The target is a flavoprotein domain-containing protein from Streptomyces. Its site consists of a beta strand open to backbone pairing, the loops around it, and neighbouring helices that offer both hydrophobic and charged side chains.

Target sequence: MTPQVLYLIACAAGPTQRDVLPKAEAMLVAPLSCTSLNKWANGIADTLAIGLVSEGVNMGVPVLAMPYFNQAQGRQPAVPRSVADLRAQNVKYLDGPAGYELHPPKQGAPAAFPWERALRALEEVVSG

Starting minibinder, 75 residues: QYPPPVLSVERADDDDDDDDGRGRRRRIRVILDGPGSAIAVLAKRFARALARRFYGRDPSDPAVRRFVDAVRRLV

Co-folded model of the target and the binder:
């Protein structure tokens, strides 16, 4: 069994520190909040995480995102626009039956988040 | 409030040349952009799913428990 090293890159510093991080072969945002979805699509890269995925997309790195927010948040008009923008940038947005289906308000279950679906999609991209 | 945690997952290629493995490494970056109250649960479930999916290991395995604990300490 090959040793696996997991690194957490804390996002306490601003976006300027992303220049010193090793290049990633693929990126997964899971879960993706409604707030971050809208910031990302509008180019508001005010955290290390949004900066990394924005740069990765522009450098041709495969990027996947699986949303996690309720149906009422999903009905706000900005969400469909933001999703369309990310897809136009070749971001793989993992919604629907093969991804995450938005839950009714107050019925979220983080313990049931479908990590297997997200990891399967990620593996297909990197094994590809 | 909190910026989303960023996790980098690397699989080292340990054939017979581990210093030559940079082109064979699969560095995957995972951003946990969930609600702050749920980050610990999300990270725990992520670590268990990762161990099963990429390494074929069960959550009862002591090595998996140590891995889950390490991820939980990072978030």
């Amino acid at each position: 069994m090959t040793p696996q090293v997991l690194y957490l890159i804390a996002c306490a510093a601003g976006p300027t520190q992303r220049d010193v991080l090793p290049k990633a072969e693929a990126m997964l945002v899971a879960p993706l909040s409604c707030t971050s979805l809208n910031k990302w699509a509008n180019g508001i890269a005010d955290t290390l995480a949004i900066g990394l995925v924005s740069e990765g997309v522009n450098m041709g790195v495969p990027v996947l995102a699986m949303p996690y927010f309720n149906q009422a948040q999903g009905r706000q008009p900005a969400v469909p626009r933001s999703v369309a923008d990310l897809r136009a940038q070749n971001v793989k947005y993992l919604d629907g039956p093969a991804g995450y289906e938005l839950h009714p308000p107050k019925q979220g279950a983080p313990a049931a988040f479908p990590w297997e679906r997200a990891l399967r999609a990620l593996e297909e991209v990197v094994s590809g | 409030q909190y910026p989303p945690p960023v996790l980098s997952v690397e699989r080292a290629d340990d054939d017979d040349d581990d210093d030559d493995g940079r082109g064979r490494r699969r560095r995957i970056r995972v951003i946990l952009d969930g609600p702050g109250s749920a980050i610990a649960v999300l990270a725990k479930r992520f670590a268990r799913a990762l161990a099963r999916r990429f390494y074929g290991r069960d959550p009862s395995d002591p090595a998996v428990r140590r891995f889950v604990d390490a991820v939980r300490r990072l978030v």

All structures and outcomes here come from computation, and none reflects a measured affinity. At the start, the binder's second strand pairs with the target backbone between Glu25 and Ala30, and its first helix lies along the target from Pro110 to Glu123. Each step makes edits to the parent, the best binder so far.

The first step, L32T/R45K, is predicted to impair binding severely. In the parent, binder loop residue Leu32 rests against target Trp115, and Arg45 in the binder's first helix touches target Ala111. The edited binder cannot be placed reliably, so its contacts are unknown. A small, polar threonine may cover the tryptophan poorly, though the two edits cannot be separated.

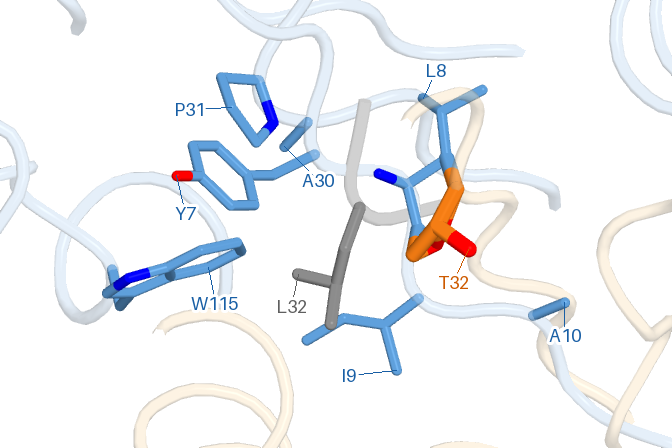
L32T near target Pro31 and Trp115, with the old side chain gray, the new one orange and target residues blue. Dashes in these pictures mark polar contacts in a single prediction; the text goes by what most predictions agree on, which may be fewer bonds.

With R27K/L50R, computed binding also drops steeply, and again no dependable pose emerges. Binder Arg27, in the second strand, touches target Ala24 and pairs with the backbone of target Glu25, which lysine could in principle do too. Binder Leu50, in the first helix, meets target Leu119, so putting a charge into that hydrophobic contact seems the likelier problem.

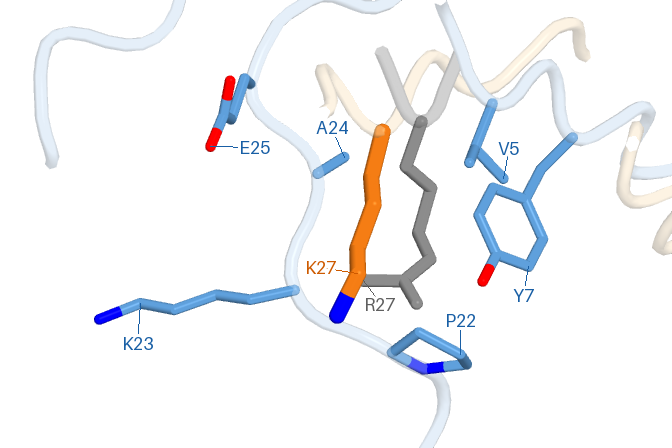
R27K beside target Pro22, Lys23, Ala24 and Glu25.

A12P/A70E is predicted to improve binding and becomes the parent. Neither alanine has a lasting contact with the target. In a binder loop, Pro12 now lies against target Gln4 and Tyr7, while Glu70 in the binder's second helix only grazes target Leu8. Binder Val6 also reaches target Leu52, and binder Arg45 gains a hydrogen bond to the backbone of target Ala111. Proline may help by stiffening the loop while adding contact surface.

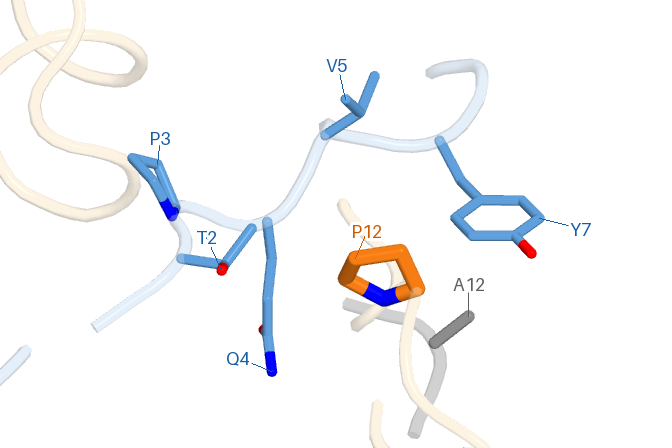
A12P with target Pro3, Gln4, Val5 and Tyr7.

The L42Q/V71A variant is predicted to bind much more weakly. Leu42, in the binder's first helix, sits among target Pro31, Pro110, Phe113 and Trp115. Glutamine makes hydrogen bonds to Trp115 and the Pro110 backbone there, but keeps close packing only with Pro31, and binder Ala38 and Val41 lose their hold on the same target loop. Polar bonds seem a poor exchange for filling this hydrophobic pocket. In the second helix, binder Ala71 brushes target Leu8, whereas valine has no regular partner.

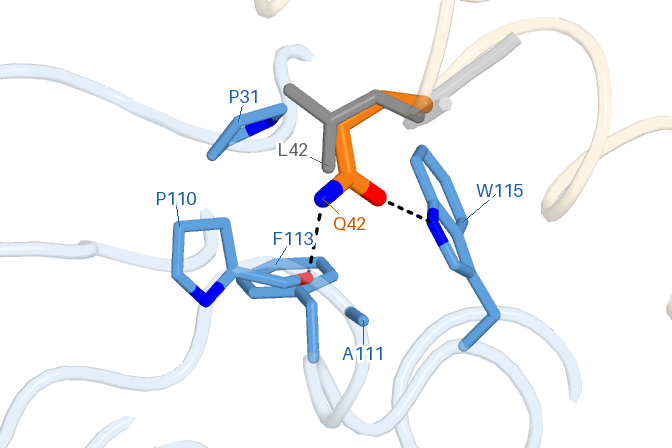
L42Q among target Pro31, Pro110, Phe113 and Trp115.

Computed binding goes down with L42Q/L74E. Binder Gln42 makes the same hydrogen bonds and this time stays against target Phe113, yet binder Ala38 and Val41 again come away. In the second helix, binder Glu74 leans on target Leu8, which the leucine only skims. The repeated loss points toward the glutamine, although it is not tested alone.

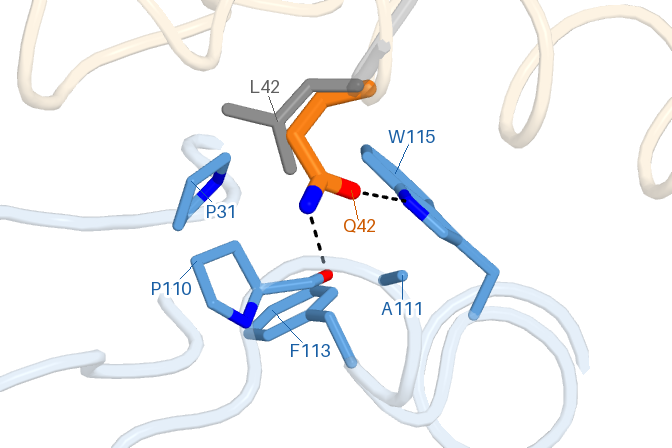
L42Q with target Pro31, Pro110, Ala111, Phe113 and Trp115.

V6I/R29F is predicted to bind more tightly, and both edits are carried forward. In the first strand, binder Ile6 keeps valine's contacts with target Ala49 and Leu52 and adds Leu48. In the second, binder Phe29 gives up arginine's hydrogen bond to the target Pro22 backbone and settles against target Pro22, Ala24, Met27 and Leu52, with strand pairing intact. Both side chains meet Leu52, suggesting that this patch favors extra nonpolar bulk.

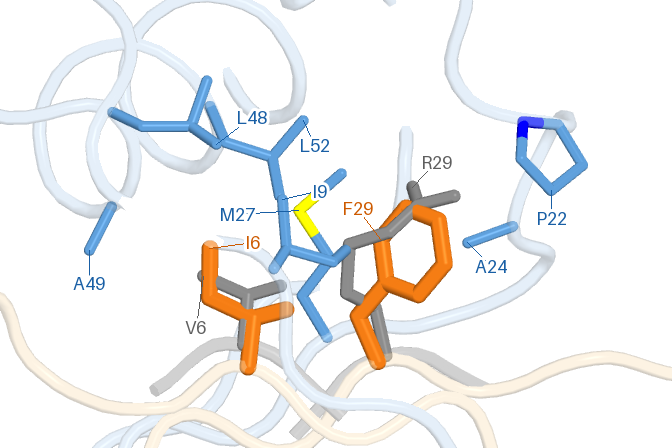
R29F and V6I with target Pro22, Met27, Leu48, Ala49 and Leu52.

D33E/F67W sends computed binding sharply down. Binder loop residue Asp33 forms hydrogen bonds with the side chains of target Ser33 and Ser36. The longer glutamate still bonds to both residues, but holds Ser33 through its own backbone, which may be a poorer fit. In the second helix, binder Trp67 loses the contact that phenylalanine makes with target Pro3. A salt bridge from binder Arg11 to target Glu25, gained in the previous step, also disappears.

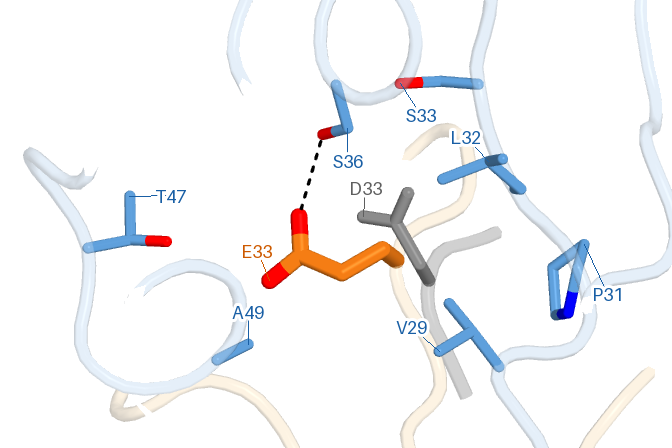
D33E near target Val29, Ser33, Ser36 and Ala49.

The next step, R45T/A49Q, is predicted to impair binding greatly. Both edits lie in the first helix. Binder Thr45 bonds to target Trp115 in place of arginine's bond to the target Ala111 backbone, and binder Gln49 touches Trp115 as alanine does. Binder Ile6 also parts from target Leu52. Losing the arginine's reach, or crowding polar groups around the tryptophan, could account for the result.

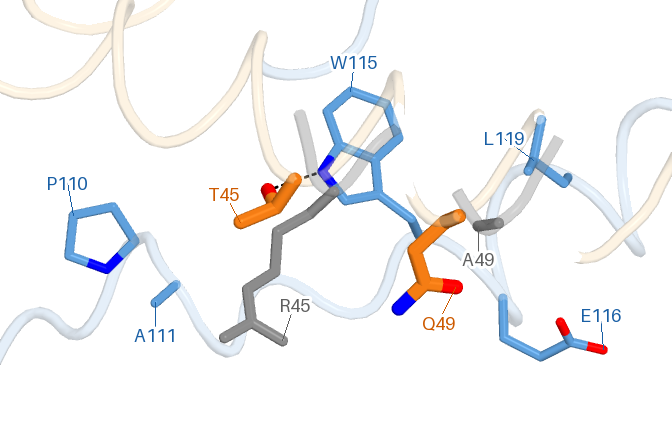
R45T and A49Q with target Ala111, Trp115 and Glu116.

For S8G/F67W, the prediction is much weaker binding. Serine and glycine at binder position 8, in the first strand, both only skim target Val5 and Leu6, while binder Trp67 again fails to hold target Pro3. The binder shifts and loses its Arg11 salt bridge. Flexible glycine may loosen the strand, and tryptophan may be too large for the phenylalanine's place.

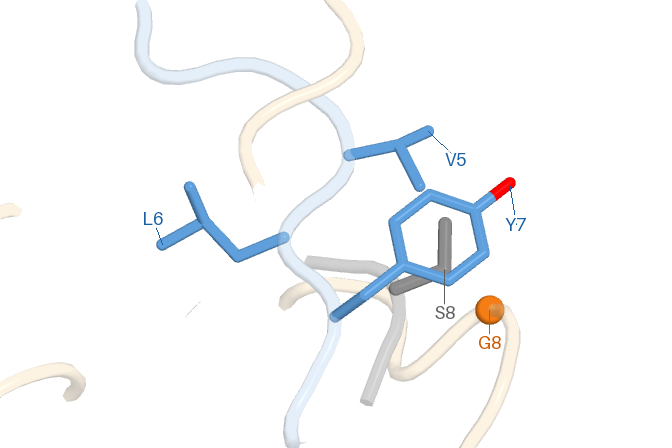
S8G near target Val5, Leu6 and Tyr7, with the old binder laid onto the new pose.

Computed binding falls a long way with V30L/L42Q. In the second strand, binder Leu30 keeps valine's contact with target Leu28 and adds a backbone bond to target Ile9 as the pose moves. Binder Gln42 stays by target Pro110 and Trp115 but lacks leucine's contacts with Pro31 and Phe113. This again fits a pocket that prefers a nonpolar occupant.

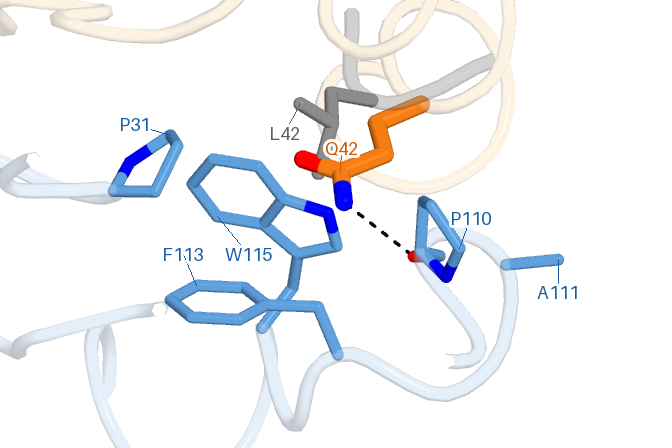
L42Q shown against target Pro31, Pro110, Phe113 and Trp115.

V9F/G36R/L74A raises computed binding and gives the new parent. In the first strand, binder Phe9 reaches target Leu122, whereas valine merely brushes target Val5. Binder Ala74 sits against target Leu8 instead of leucine's Leu6 and Tyr7, and position 36 in the binder's first helix has no persistent contact before or after. Binder Val30 also gains target Trp115. The added ring and a smaller residue on the second helix may let the surfaces fit better, but no one edit can take the credit.

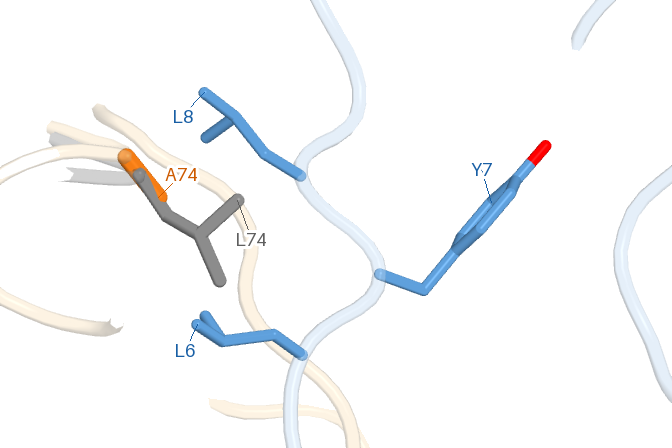
L74A beside target Leu6, Tyr7 and Leu8.

P3L/F54R is predicted to bind far more weakly. Phe54, in the binder's first helix, covers target Leu119, Leu122 and Glu123, and arginine retains only the glutamate. In a binder loop, Leu3 exchanges proline's contact with target Cys11 for Ala12 and Thr47. Taking an aromatic ring off the two target leucines is a plausible cause.

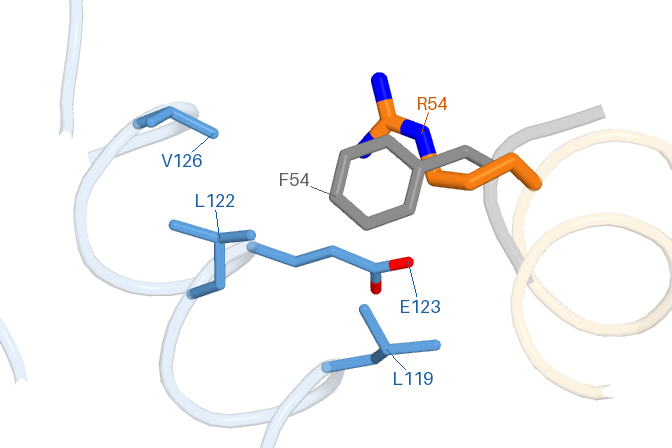
F54R with target Leu119, Leu122, Glu123 and Val126.

L32F/L50Y/R53T leaves computed binding about level, so the parent stays. Binder Phe32 preserves the contact with target Trp115, and binder Tyr50 meets target Leu119 more fully than leucine. In the first helix, binder Thr53 still touches target Leu119 and Glu123. It loses arginine's salt bridges to target Glu116 and Glu123, but also avoids the like charge of target Arg120. Gains and losses may cancel.

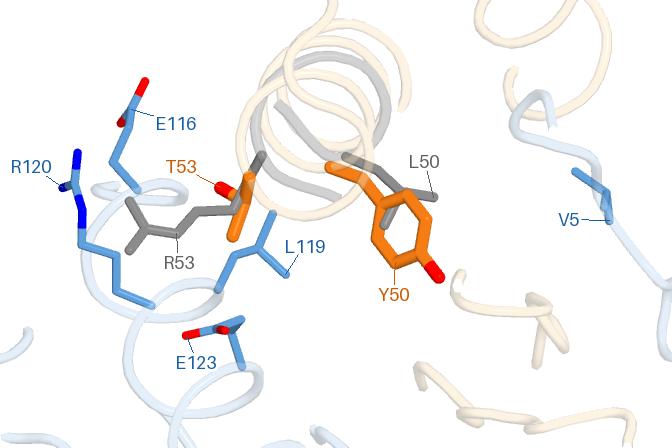
R53T and L50Y with target Glu116, Leu119, Arg120 and Glu123.

A large loss of predicted binding follows I6L/R53K. Binder Ile6 pairs with the backbone of target Ile9 and nestles against target Leu48, Ala49 and Leu52, whereas leucine makes only glancing contacts elsewhere. Binder Lys53 keeps the salt bridge to target Glu123 but not Glu116. Both edits are chemically mild, but leucine lacks the beta branch of valine and isoleucine, which may be what holds the strand in place.

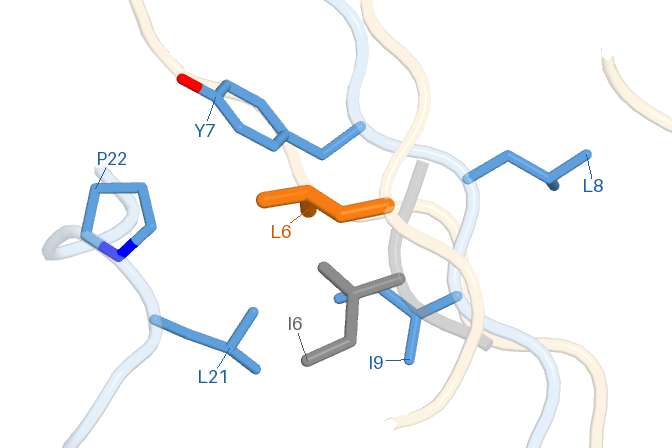
I6L near target Tyr7, Leu8, Ile9 and Leu21, with the old binder laid onto the new pose.

E10D/L32A/A74M is predicted to impair binding heavily. Binder Ala32 loses target Trp115 and, in a shifted pose, bonds to the backbone of target Ile9. Binder loop position 10 gives up a faint contact with target Gln4, and binder Met74 remains on target Leu8. Together with the threonine and phenylalanine variants, this suggests that binder position 32 needs a large hydrophobic side chain.

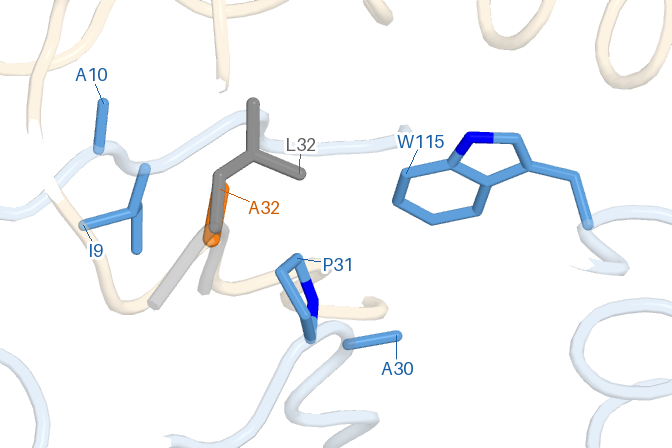
L32A with target Ile9, Pro31 and Trp115.

Under R11D/I31V, computed binding goes down steeply. Binder loop residue Arg11 forms a salt bridge with target Glu25 and touches target Val126; aspartate does neither and may be repelled by the glutamate. In the second strand, binder Val31 keeps isoleucine's backbone pairing and its contacts with target Val29 and Ala49. The pose moves and binder Phe9 leaves target Leu122, with the charge reversal the more likely cause.

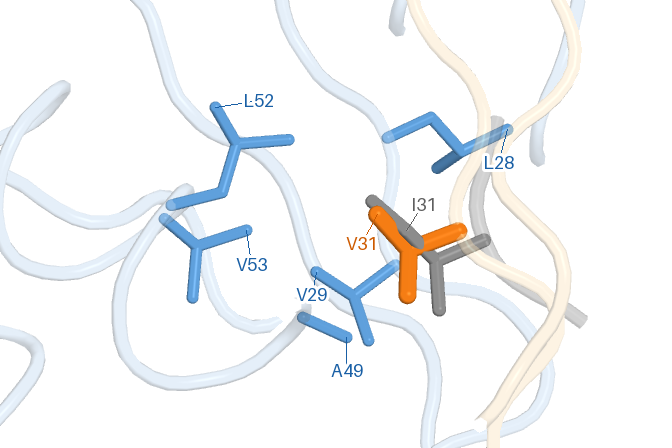
I31V among target Leu28, Val29, Ala49 and Leu52.

A38V/R53N/Y55I, all in the first helix, is predicted to bind much more weakly. Binder Asn53 has only a hydrogen bond to target Glu116, losing both salt bridges and the packing on target Leu119 that threonine and lysine retain. Binder Ile55 moves from target Pro3 to Gln4 and Leu6, and binder Val38 adds target Tyr68 to its Pro110 contact. The lost packing at position 53 may matter, though the other edits could contribute.

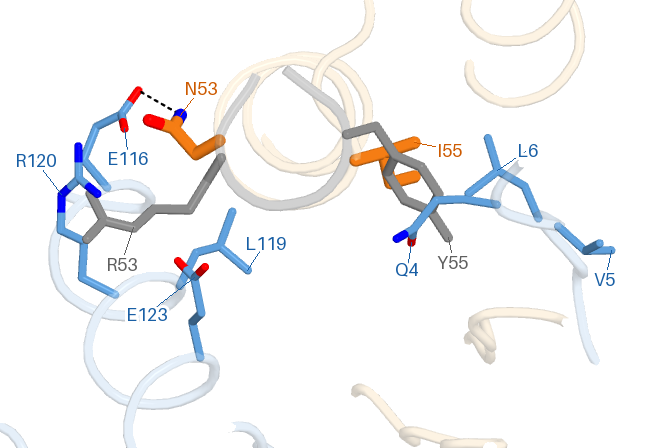
R53N and Y55I with target Gln4, Leu6, Glu116, Leu119 and Glu123.

The best design overall carries V6I/V9F/A12P/R29F/G36R/A70E/L74A. It is predicted to bind far more tightly than the start, with a confidently modelled interface.

Final sequence: QYPPPILSFERPDDDDDDDDGRGRRRRIFVILDGPRSAIAVLAKRFARALARRFYGRDPSDPAVRRFVDEVRRAV

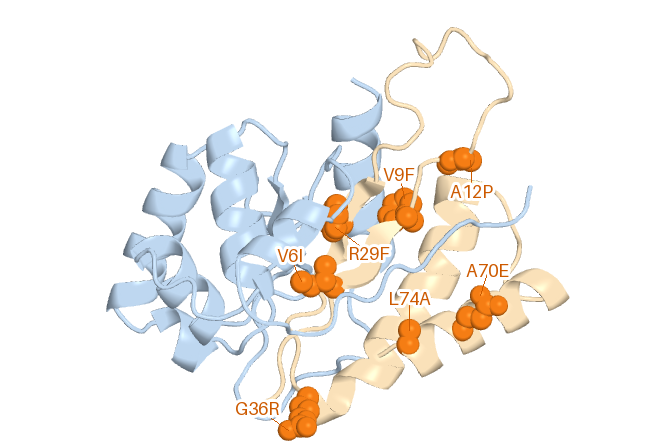
The final complex, with the target pale blue, the binder pale orange and side chains that differ from the start as orange spheres.

The predictions favor a binder that pairs its second strand with the target backbone through Ala26, Leu28 and Ala30 and surrounds that pairing with hydrophobic side chains. Since edits come in groups, the preferences at single positions are inferences. On the binder's strands, they are beta-branched Ile6 and aromatic Phe29 around target Leu52, and Phe9 against target Leu122. Elsewhere on the binder, they are leucine or phenylalanine at 32 over target Trp115, Leu42 in the pocket of target Pro31, Pro110 and Phe113, Phe54 on target Leu119 and Leu122, and Phe67 by target Pro3.

The favored polar contacts join binder Asp33 to target Ser33 and Ser36, binder Arg11 to target Glu25, and binder Arg45 to the target Ala111 backbone. Binder Arg53 bridges target Glu116 and Glu123, although threonine is tolerated there alongside L32F/L50Y. The models argue against polar or charged replacements at binder positions 32, 42 and 54, a charge at 50, an acid at 11, alanine at 32, leucine at 6, glycine at 8 and tryptophan at 67.